User: Which surface of the Acinetobacter DUF4124 domain-containing protein does this 75-residue minibinder cover?

Target, possibly one domain of the protein: MQKILILVLSLLNTVTFANEIYAIKDETGATYFSANPPKDPNHTIEKVESYKSSPLLDWNINCTKDKFNGKKICSLSKYHSDLMVNIINGKYSVYIGRDHYPNSQSAIKIDENTPIYGDEGLSQTPQKAIEQMKKGKVAYTRYKEWPYEYNQDGETDLTGFSEKFSEMLENYKKL

Starting binder: MKMSRRGEYRNLYRQQMANMIAKAIIMLVRKRRPDLSNEEVLKVLSKVMDKAEKMDLDPTAEEISELVDEVLAEM

Co-folded model of the target and the binder:
């Protein structure tokens, strides 16, 4: 009797409701975020994102399409990570850090693989880095931030990267 | 008109950070004040984002939480 009750409670505890964020397009075409679906019938749901934890702990996807020239951009990033993965008009990039010291070298090293170098944050072989990240556990990053000439080193847990990267590609196709 | 490659990625990075912070604020407000309407949540978001921008720093998750508490207490 007690063992059956404990099992039932355990099964109930494995079913969690995701916290949802709605990306909503207003009547002017501008996008805003909300915790609830829009009540205004002229506002449309552009995307619904689900989080098992805080957006600050999960991989985040953001996609936009320029209204004037049709340029499509999706980005995949994690809060307080130096790593950002993009698809811009069908081209992938892996961007490391920010506000780079001019002409400085950047790097990403996934697990024990050979480092992949970049110029001012832009990795030379983005597809190679992405394939390593899909299978990897940790990405180590290095860059120099203007006006300083010392290395800024970072570490990013790759848990969930492969799944979110696939989701980003699906979102990109729908733009 | 194309922005420079350096400027384009810097702007994209800043946009991504702002989006993640905004989503986190919305979810924190929803959890702490599930009684607030969408309009009220967006007003809180605007106030928190304004305070965070004035700090001109990369706020930690704890700093964002403190700003949310501060703004909610002003209501």
């Amino acid at each position: 009797m007690q063992k059956i009750l404990i099992l039932v409670l355990s099964l109930l505890n494995t079913v969690t409701f995701a916290n949802e964020i709605y990306a909503i397009k207003d009547e002017t075409g501008a996008t805003y975020f909300s915790a609830n679906p829009p009540k205004d019938p002229n506002h449309t749901i552009e995307k619904v994102e689900s989080y098992k934890s805080s957006p600050l702990l999960d991989w985040n996807i953001n996609c936009t399409k320029d209204k004037f020239n049709g340029k499509k951009i999706c980005s995949l990033s994690k809060y307080h990570s130096d790593l950002m993965v993009n698809i811009i008009n069908g081209k992938y990039s892996v961007y490391i850090g920010r506000d780079h010291y001019p002409n400085s070298q950047s790097a990403i090293k996934i697990d024990e693989n050979t480092p992949i170098y970049g110029d001012e944050g832009l990795s030379q072989t983005p597809q190679k880095a992405i394939e390593q990240m899909k299978k990897g556990k940790v990405a180590y990053t290095r860059y120099k931030e203007w006006p300083y000439e010392y290395n800024q080193d970072g570490e990013t847990d790759l848990t969930g990267f492969s799944e979110k990267f696939s989701e980003m590609l699906e979102n990109y196709k729908k733009l | 008109m194309k922005m420079s490659r350096r400027g384009e990625y810097r702007n994209l990075y800043r946009q991504q950070m702002a989006n993640m912070i905004a989503k986190a604020i919305i979810m924190l407000v929803r959890k702490r004040r599930p009684d607030l309407s969408n309009e009220e949540v967006l007003k809180v978001l605007s106030k928190v984002m304004d305070k965070a921008e004035k700090m001109d720093l990369d706020p930690t998750a704890e700093e964002i939480s403190e700003l949310v508490d501060e703004v909610l207490a002003e209501m």

Advisor: Its first helix lies across the target's strands, over Ile73, Met84 and Tyr95, and reaches the loops carrying Pro55 and Tyr79. All structures and binding effects here are computed, not measured.

User: Call the best design so far the baseline. In trial 1, does Q16F disrupt association with the target?

Advisor: No, predicted association is about the same, so the baseline stays. In helix 1, the binder's Gln16 hydrogen-bonds to the target's Ser77 and touches Ser75. Phenylalanine gives up that bond but spreads over Asn60 to Asn62 and Ser75 to Ser77, perhaps an even trade.

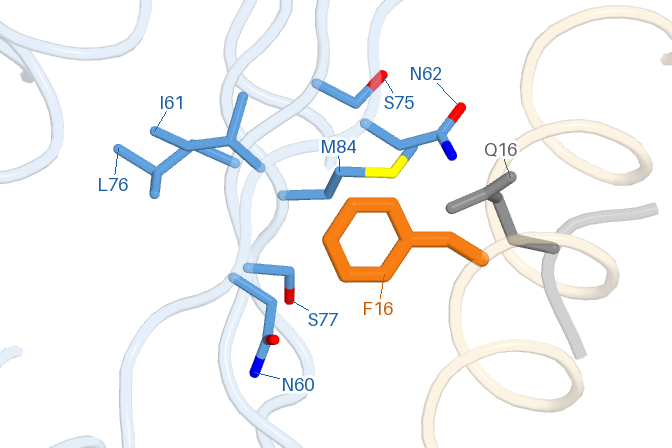
Q16F, with the old side chain gray, the new one orange, and target residues including Asn60, Ser75 and Ser77 blue. The close-ups each come from a single predicted structure, whose polar contacts are dashed; only those that persist from model to model count as bonds in the text.

User: Does L12Y, in trial 2, compromise binding relative to the baseline?

Advisor: Yes, predicted binding suffers badly, and leucine stays. The binder's Leu12 rests on the target's hydrophobic Ile73 and Met84. The variant cannot be placed reliably, so its contacts are unknown, but a large ring with a polar tip may not fit here.

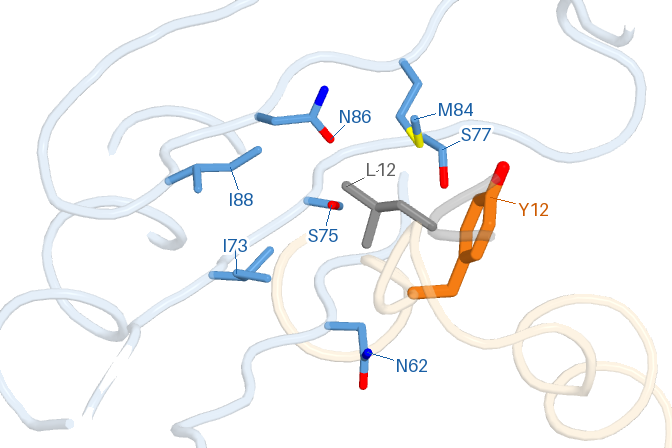
L12Y superimposed on the earlier design's pose, near the target's Ile73 and Met84.

User: With A24V in trial 3, is binding tightened or loosened?

Advisor: Loosened, by the look of the prediction, so it is dropped. The binder's Ala24 touches the target's Leu56. Valine adds Pro55, but a distant salt bridge from binder Arg10 to target Asp99 disappears. Valine branches right beside the backbone, which may suit this helix poorly.

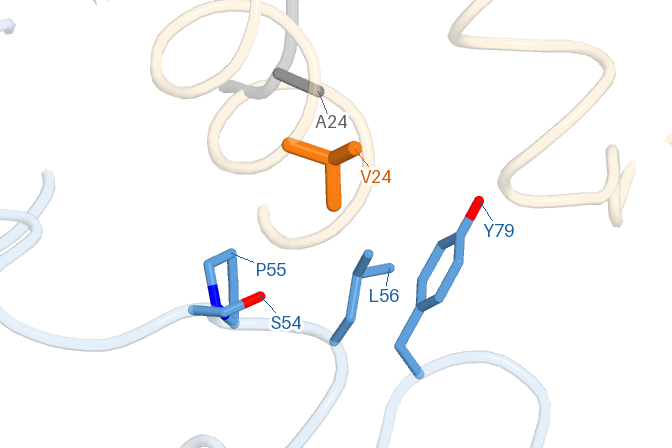
A24V beside the target's Pro55 and Leu56.

User: Does the trial 4 variant, Y9T with M20Q, lose affinity?

Advisor: Yes, it loses much of its predicted affinity, and neither mutation is kept. The binder's Tyr9 covers the target's Ile88, Tyr95 and Leu122 and hydrogen-bonds to Ser93, while Met20 lies against Asn60 and Ser77 to Tyr79. No reliable pose emerges for the variant. Both mutations plausibly remove hydrophobic packing, but their effects cannot be separated.

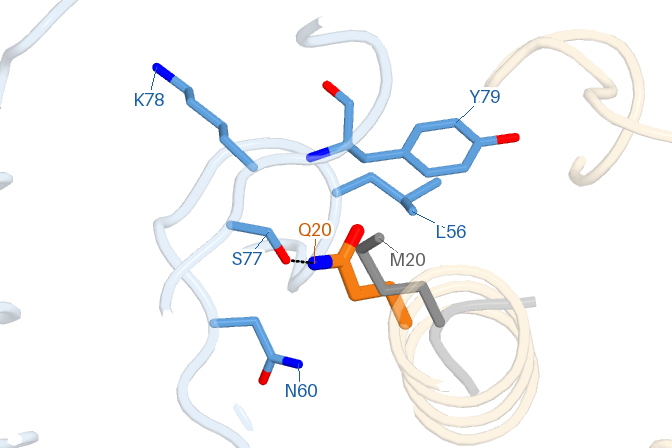
M20Q with the target's Asn60, Ser77, Lys78 and Tyr79.

User: Would the binder bind better or worse after trial 5's Y13W, M27Y and D58L?

Advisor: Better, as modelled, and all three enter the baseline. Trp13 keeps tyrosine's packing on the target's Met84 and Arg98, without the hydrogen bond to Arg98. Tyr27 retains target Pro55 and exchanges Asn19 and Ile21 for Tyr51, Ser53 and Ser54. In the binder's loop, Leu58 settles against the target's Tyr79 and His80, which aspartate only grazed. More buried nonpolar surface may explain the gain, though no single mutation can claim it.

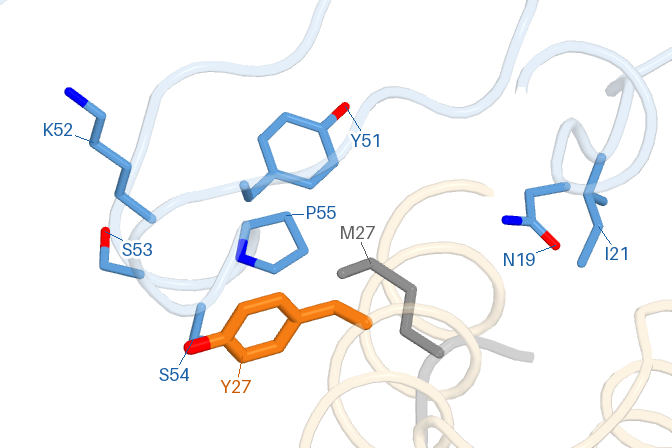
M27Y among the target's Tyr51, Ser53, Ser54 and Pro55.

User: Trial 6, R10A with L45E: keep or toss, binding-wise?

Advisor: Either, since predicted binding hardly moves; the baseline stands. Alanine removes the binder's salt bridge to target Asp99, and glutamate in helix 2 loses leucine's contact with target Phe33. Neither interaction seems essential.

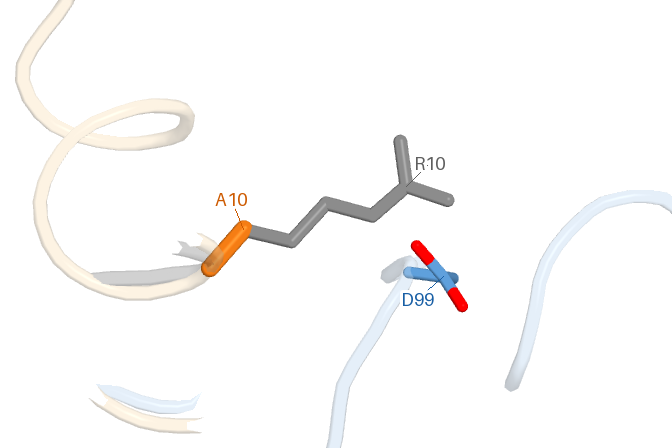
R10A opposite the target's Asp99.

User: In trial 7, do L12V and P59T disrupt association?

Advisor: Yes, predicted association is severely disrupted, and both are discarded. Val12 still reaches the target's Met84 but loses Ile73. Thr59 keeps proline's backbone hydrogen bonds to target Tyr79 and His80, yet its neighbour Leu58 stops packing on them. The shorter side chain at 12, a more flexible loop, or both could be responsible.

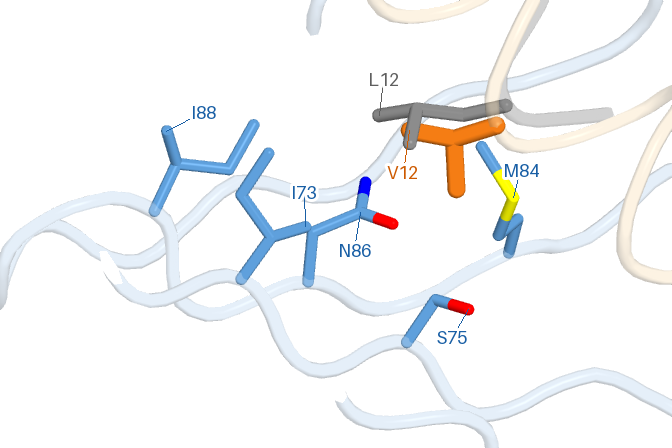
L12V near the target's Ile73 and Met84.

User: Does trial 8's A24E compromise binding?

Advisor: No, it is a predicted improvement and joins the baseline. Glu24 keeps alanine's contact with the target's Leu56, adds Pro55 and hydrogen-bonds to Ser54. Unlike valine, a longer side chain that suits a helix may reach this target loop without strain.

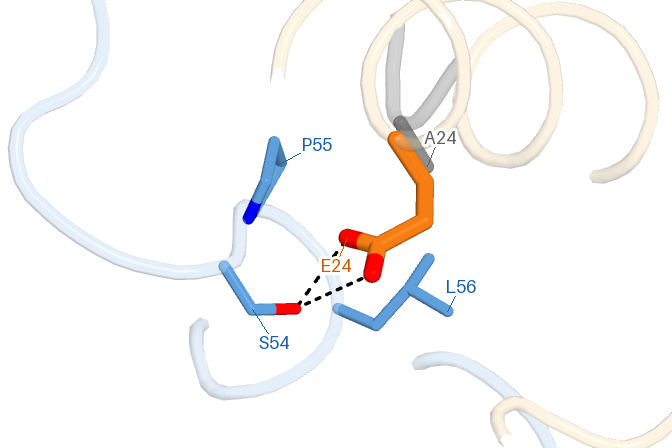
A24E alongside the target's Ser54, Pro55 and Leu56.

User: Does M3W tighten or loosen binding in trial 9?

Advisor: Seemingly neither, in the prediction, so methionine stays. This position precedes the binder's first helix, and neither side chain makes lasting contact with the target. Binder Tyr9 loses its hydrogen bond to target Ser93 at no apparent cost.

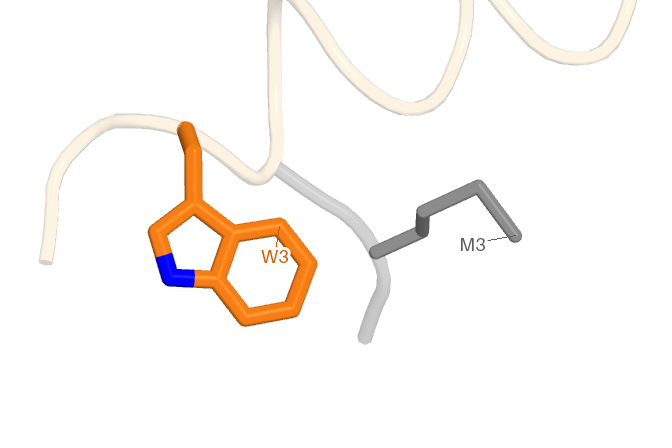
M3W, with the old binder superimposed on the new pose and no target residue near enough to draw.

User: Does the N38K variant of trial 10 lose affinity?

Advisor: No, predicted affinity is preserved, leaving the baseline unchanged. In helix 2, the binder's Asn38 touches the target's Ile21. Lysine also reaches Asn19 and Ala35, bonding to the latter's backbone, while binder Gln16 loses a bond to target Asn62. The added contacts bring no clear benefit.

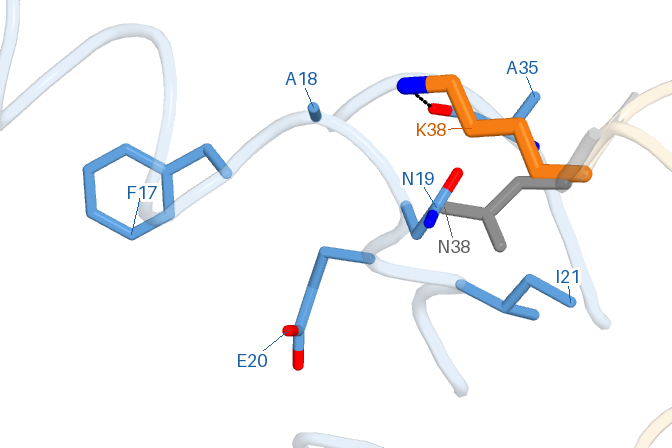
N38K near the target's Asn19, Ile21 and Ala35.

User: Would binding be better or worse after E8P and Q16F in trial 11?

Advisor: Worse, the prediction suggests, so neither is retained. Pro8 touches the target's Tyr95 but forfeits glutamate's salt bridge to Lys71, and Phe16 again swaps hydrogen bonds for packing. Proline can distort a helix and is the likelier cause, although Q16F was tried alone only on an earlier baseline.

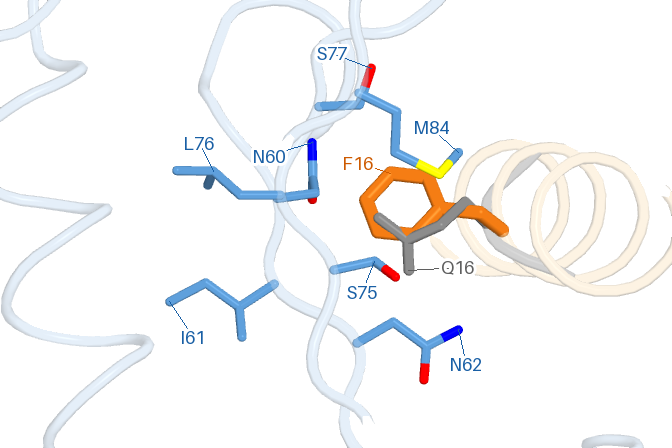
Q16F against the target's Asn60, Asn62, Ser77 and Met84.

User: R6P with N38K, trial 12: keep or toss?

Advisor: Either; computed binding is similar, and the baseline holds. Pro6 loses arginine's salt bridge to the target's Glu120 and only brushes Tyr95, while Lys38 again reaches target Ala35. Proline may be tolerated here because it sits nearer the start of helix 1.

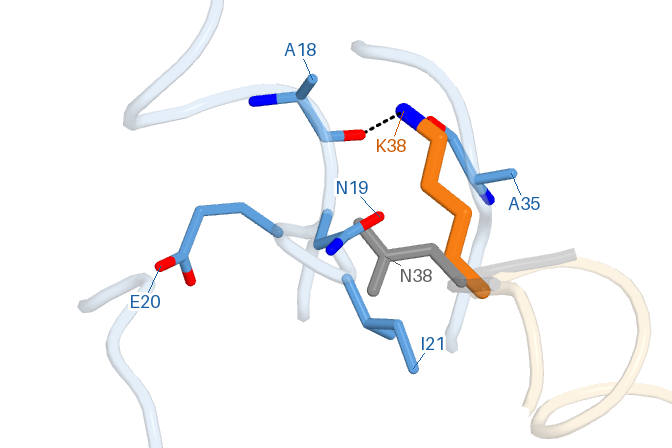
N38K beside the target's Ala18, Ile21 and Ala35.

User: Do Q16M, E24F and N38Q disrupt association in trial 13?

Advisor: No, predicted association is essentially unaffected, and none is adopted. Met16 replaces hydrogen bonds to the target's Asn60, Asn62 and Ser77 with packing, and Gln38 lets go of target Ile21. Phe24 loses the bond to Ser54 but still covers Pro55 and Leu56. Reaching that target loop may matter more than the bond, unless the mutations offset one another.

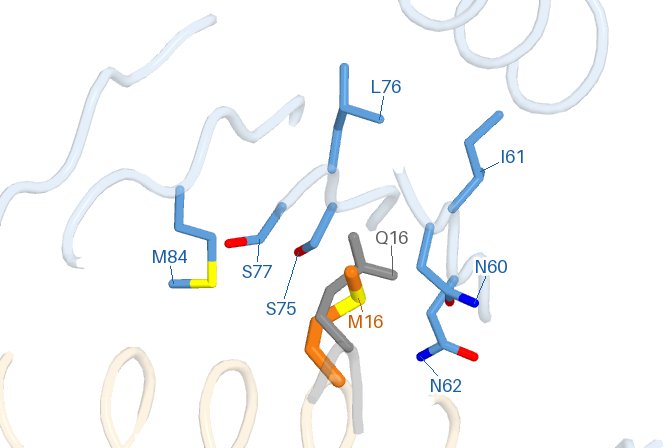
Q16M with the target's Asn60, Asn62, Ser75 and Ser77.

User: In trial 14, do K23R, N38Y and A61E compromise binding?

Advisor: No, they are predicted to match the baseline, which stays. Arg23 keeps lysine's packing on the target's Tyr51 and Pro55, adding Phe33, a bond to Tyr51 and a salt bridge to Glu46. Tyr38 extends from target Ile21 to Asn19 and Glu20. In helix 3, where alanine made little contact, Glu61 bonds to target His80, while binder Pro59 loses its own bond there. The contacts don't explain why so many additions gain nothing.

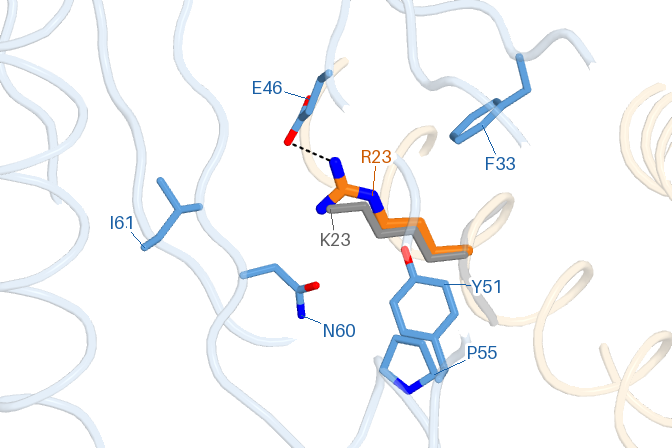
K23R among the target's Phe33, Glu46, Tyr51 and Pro55.

User: With L12E and L58F in trial 15, is binding tightened or loosened?

Advisor: Loosened, going by the prediction, so both leucines stay. Glu12 bonds to the target's Asn62 but loses Ile73, and binder Gln16 loses its bonds to Asn60 and Asn62. Phe58 makes a backbone bond to target His80 without leucine's packing on it and Tyr79. A charge beside the target's hydrophobic Met84 is probably costly, though either mutation could contribute.

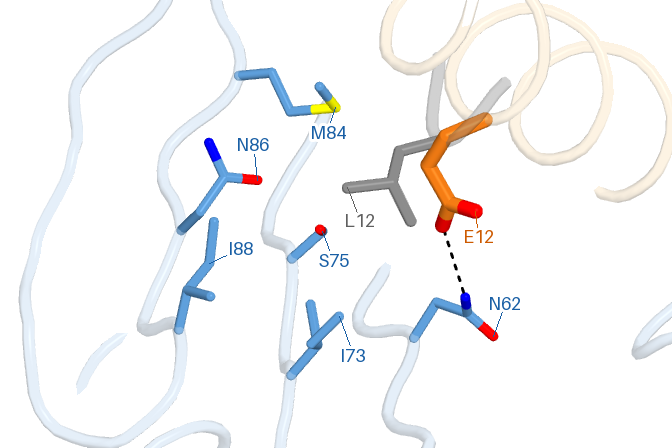
L12E near the target's Asn62, Ile73 and Met84.

User: Does trial 16's variant, N38K with L45Y, lose affinity?

Advisor: No, it gains predicted affinity and becomes the baseline. Lys38 adds the target's Ala18, Asn19 and Ala35 to the existing Ile21 contact, and Tyr45 lies on target Phe33 as leucine did. N38K alone made no clear difference, which points to Tyr45, by itself or together with lysine. Pairing two aromatic rings may seat helix 2 better.

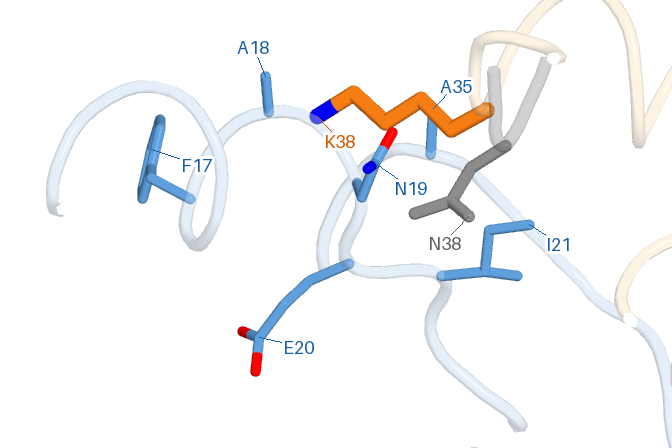
N38K with the target's Ala18, Asn19, Ile21 and Ala35.

User: Would the binder do better or worse with Y9P and A22G in trial 17?

Advisor: Worse, as computed, and both are dropped. The binder's Tyr9 spans the target's Met84, Asn86, Ile88, Ser93, Tyr95 and Leu122, whereas proline keeps only Tyr95. Position 22 skims target Phe33 as either alanine or glycine. Lost packing is a likely cause, and both mutations could also destabilize helix 1.

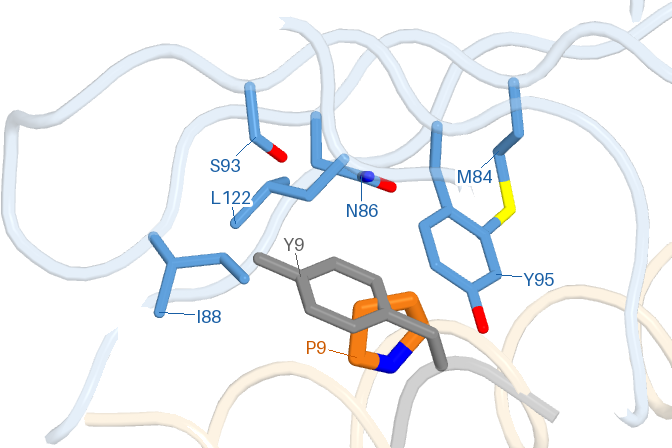
Y9P facing the target's Ile88, Ser93, Tyr95 and Leu122.

User: Trial 18 has Q16I, M20I and A22R: keep or toss?

Advisor: Toss; predicted binding worsens sharply. Ile16 touches the target's Asn62 and Ser75 but loses glutamine's hydrogen bonds. Ile20 keeps target Asn60 and Tyr79 while losing Ser77 and Lys78, and Arg22 leans more fully on target Phe33. Two side chains branched beside the backbone may fit this helix poorly, though no mutation is isolated.

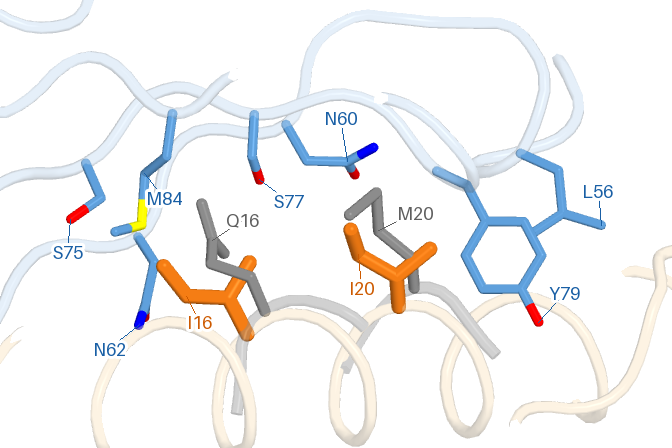
Q16I and M20I near the target's Asn60, Ser75, Ser77 and Tyr79.

User: Which design is best overall?

Advisor: The trial 16 design, carrying Y13W, A24E, M27Y, N38K, L45Y and D58L. It is predicted to bind far better than the start, with a confidently modelled interface.

Its sequence: MKMSRRGEYRNLWRQQMANMIAKEIIYLVRKRRPDLSKEEVLKVYSKVMDKAEKMDLLPTAEEISELVDEVLAEM

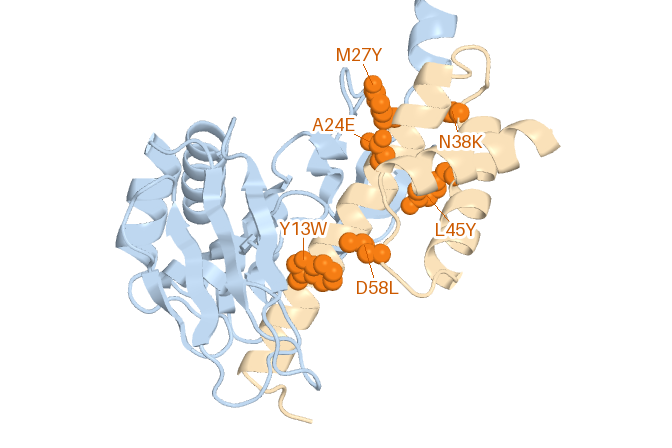
The final complex, with the target pale blue, the binder pale orange and side chains that differ from the start as orange spheres.

User: What does this target want from a binder?

Advisor: The predictions favor a helix with well-fitted hydrophobic side chains: Tyr9 over the target's Ile88 and Tyr95, Leu12 on Ile73 and Met84, and Met20 along Ser77 to Tyr79. Binder position 16 accepts glutamine, phenylalanine or methionine, while 24 favors a longer side chain such as glutamate, reaching the target's Ser54 to Leu56.

In combination, they also favor Trp13 on the target's Met84 and Arg98, Tyr27 on Tyr51 and Pro55, and Leu58 on Tyr79 and His80. On helix 2, they favor Tyr45 against target Phe33, accompanied by Lys38.

They argue against replacing the binder's Tyr9, Leu12 or Met20, and against proline, valine or isoleucine at the positions tried within the body of helix 1, though much of that evidence comes from combined mutations. The salt bridges from binder Arg6 and Arg10 each appear dispensable, and extra contacts alone do not ensure better predicted binding.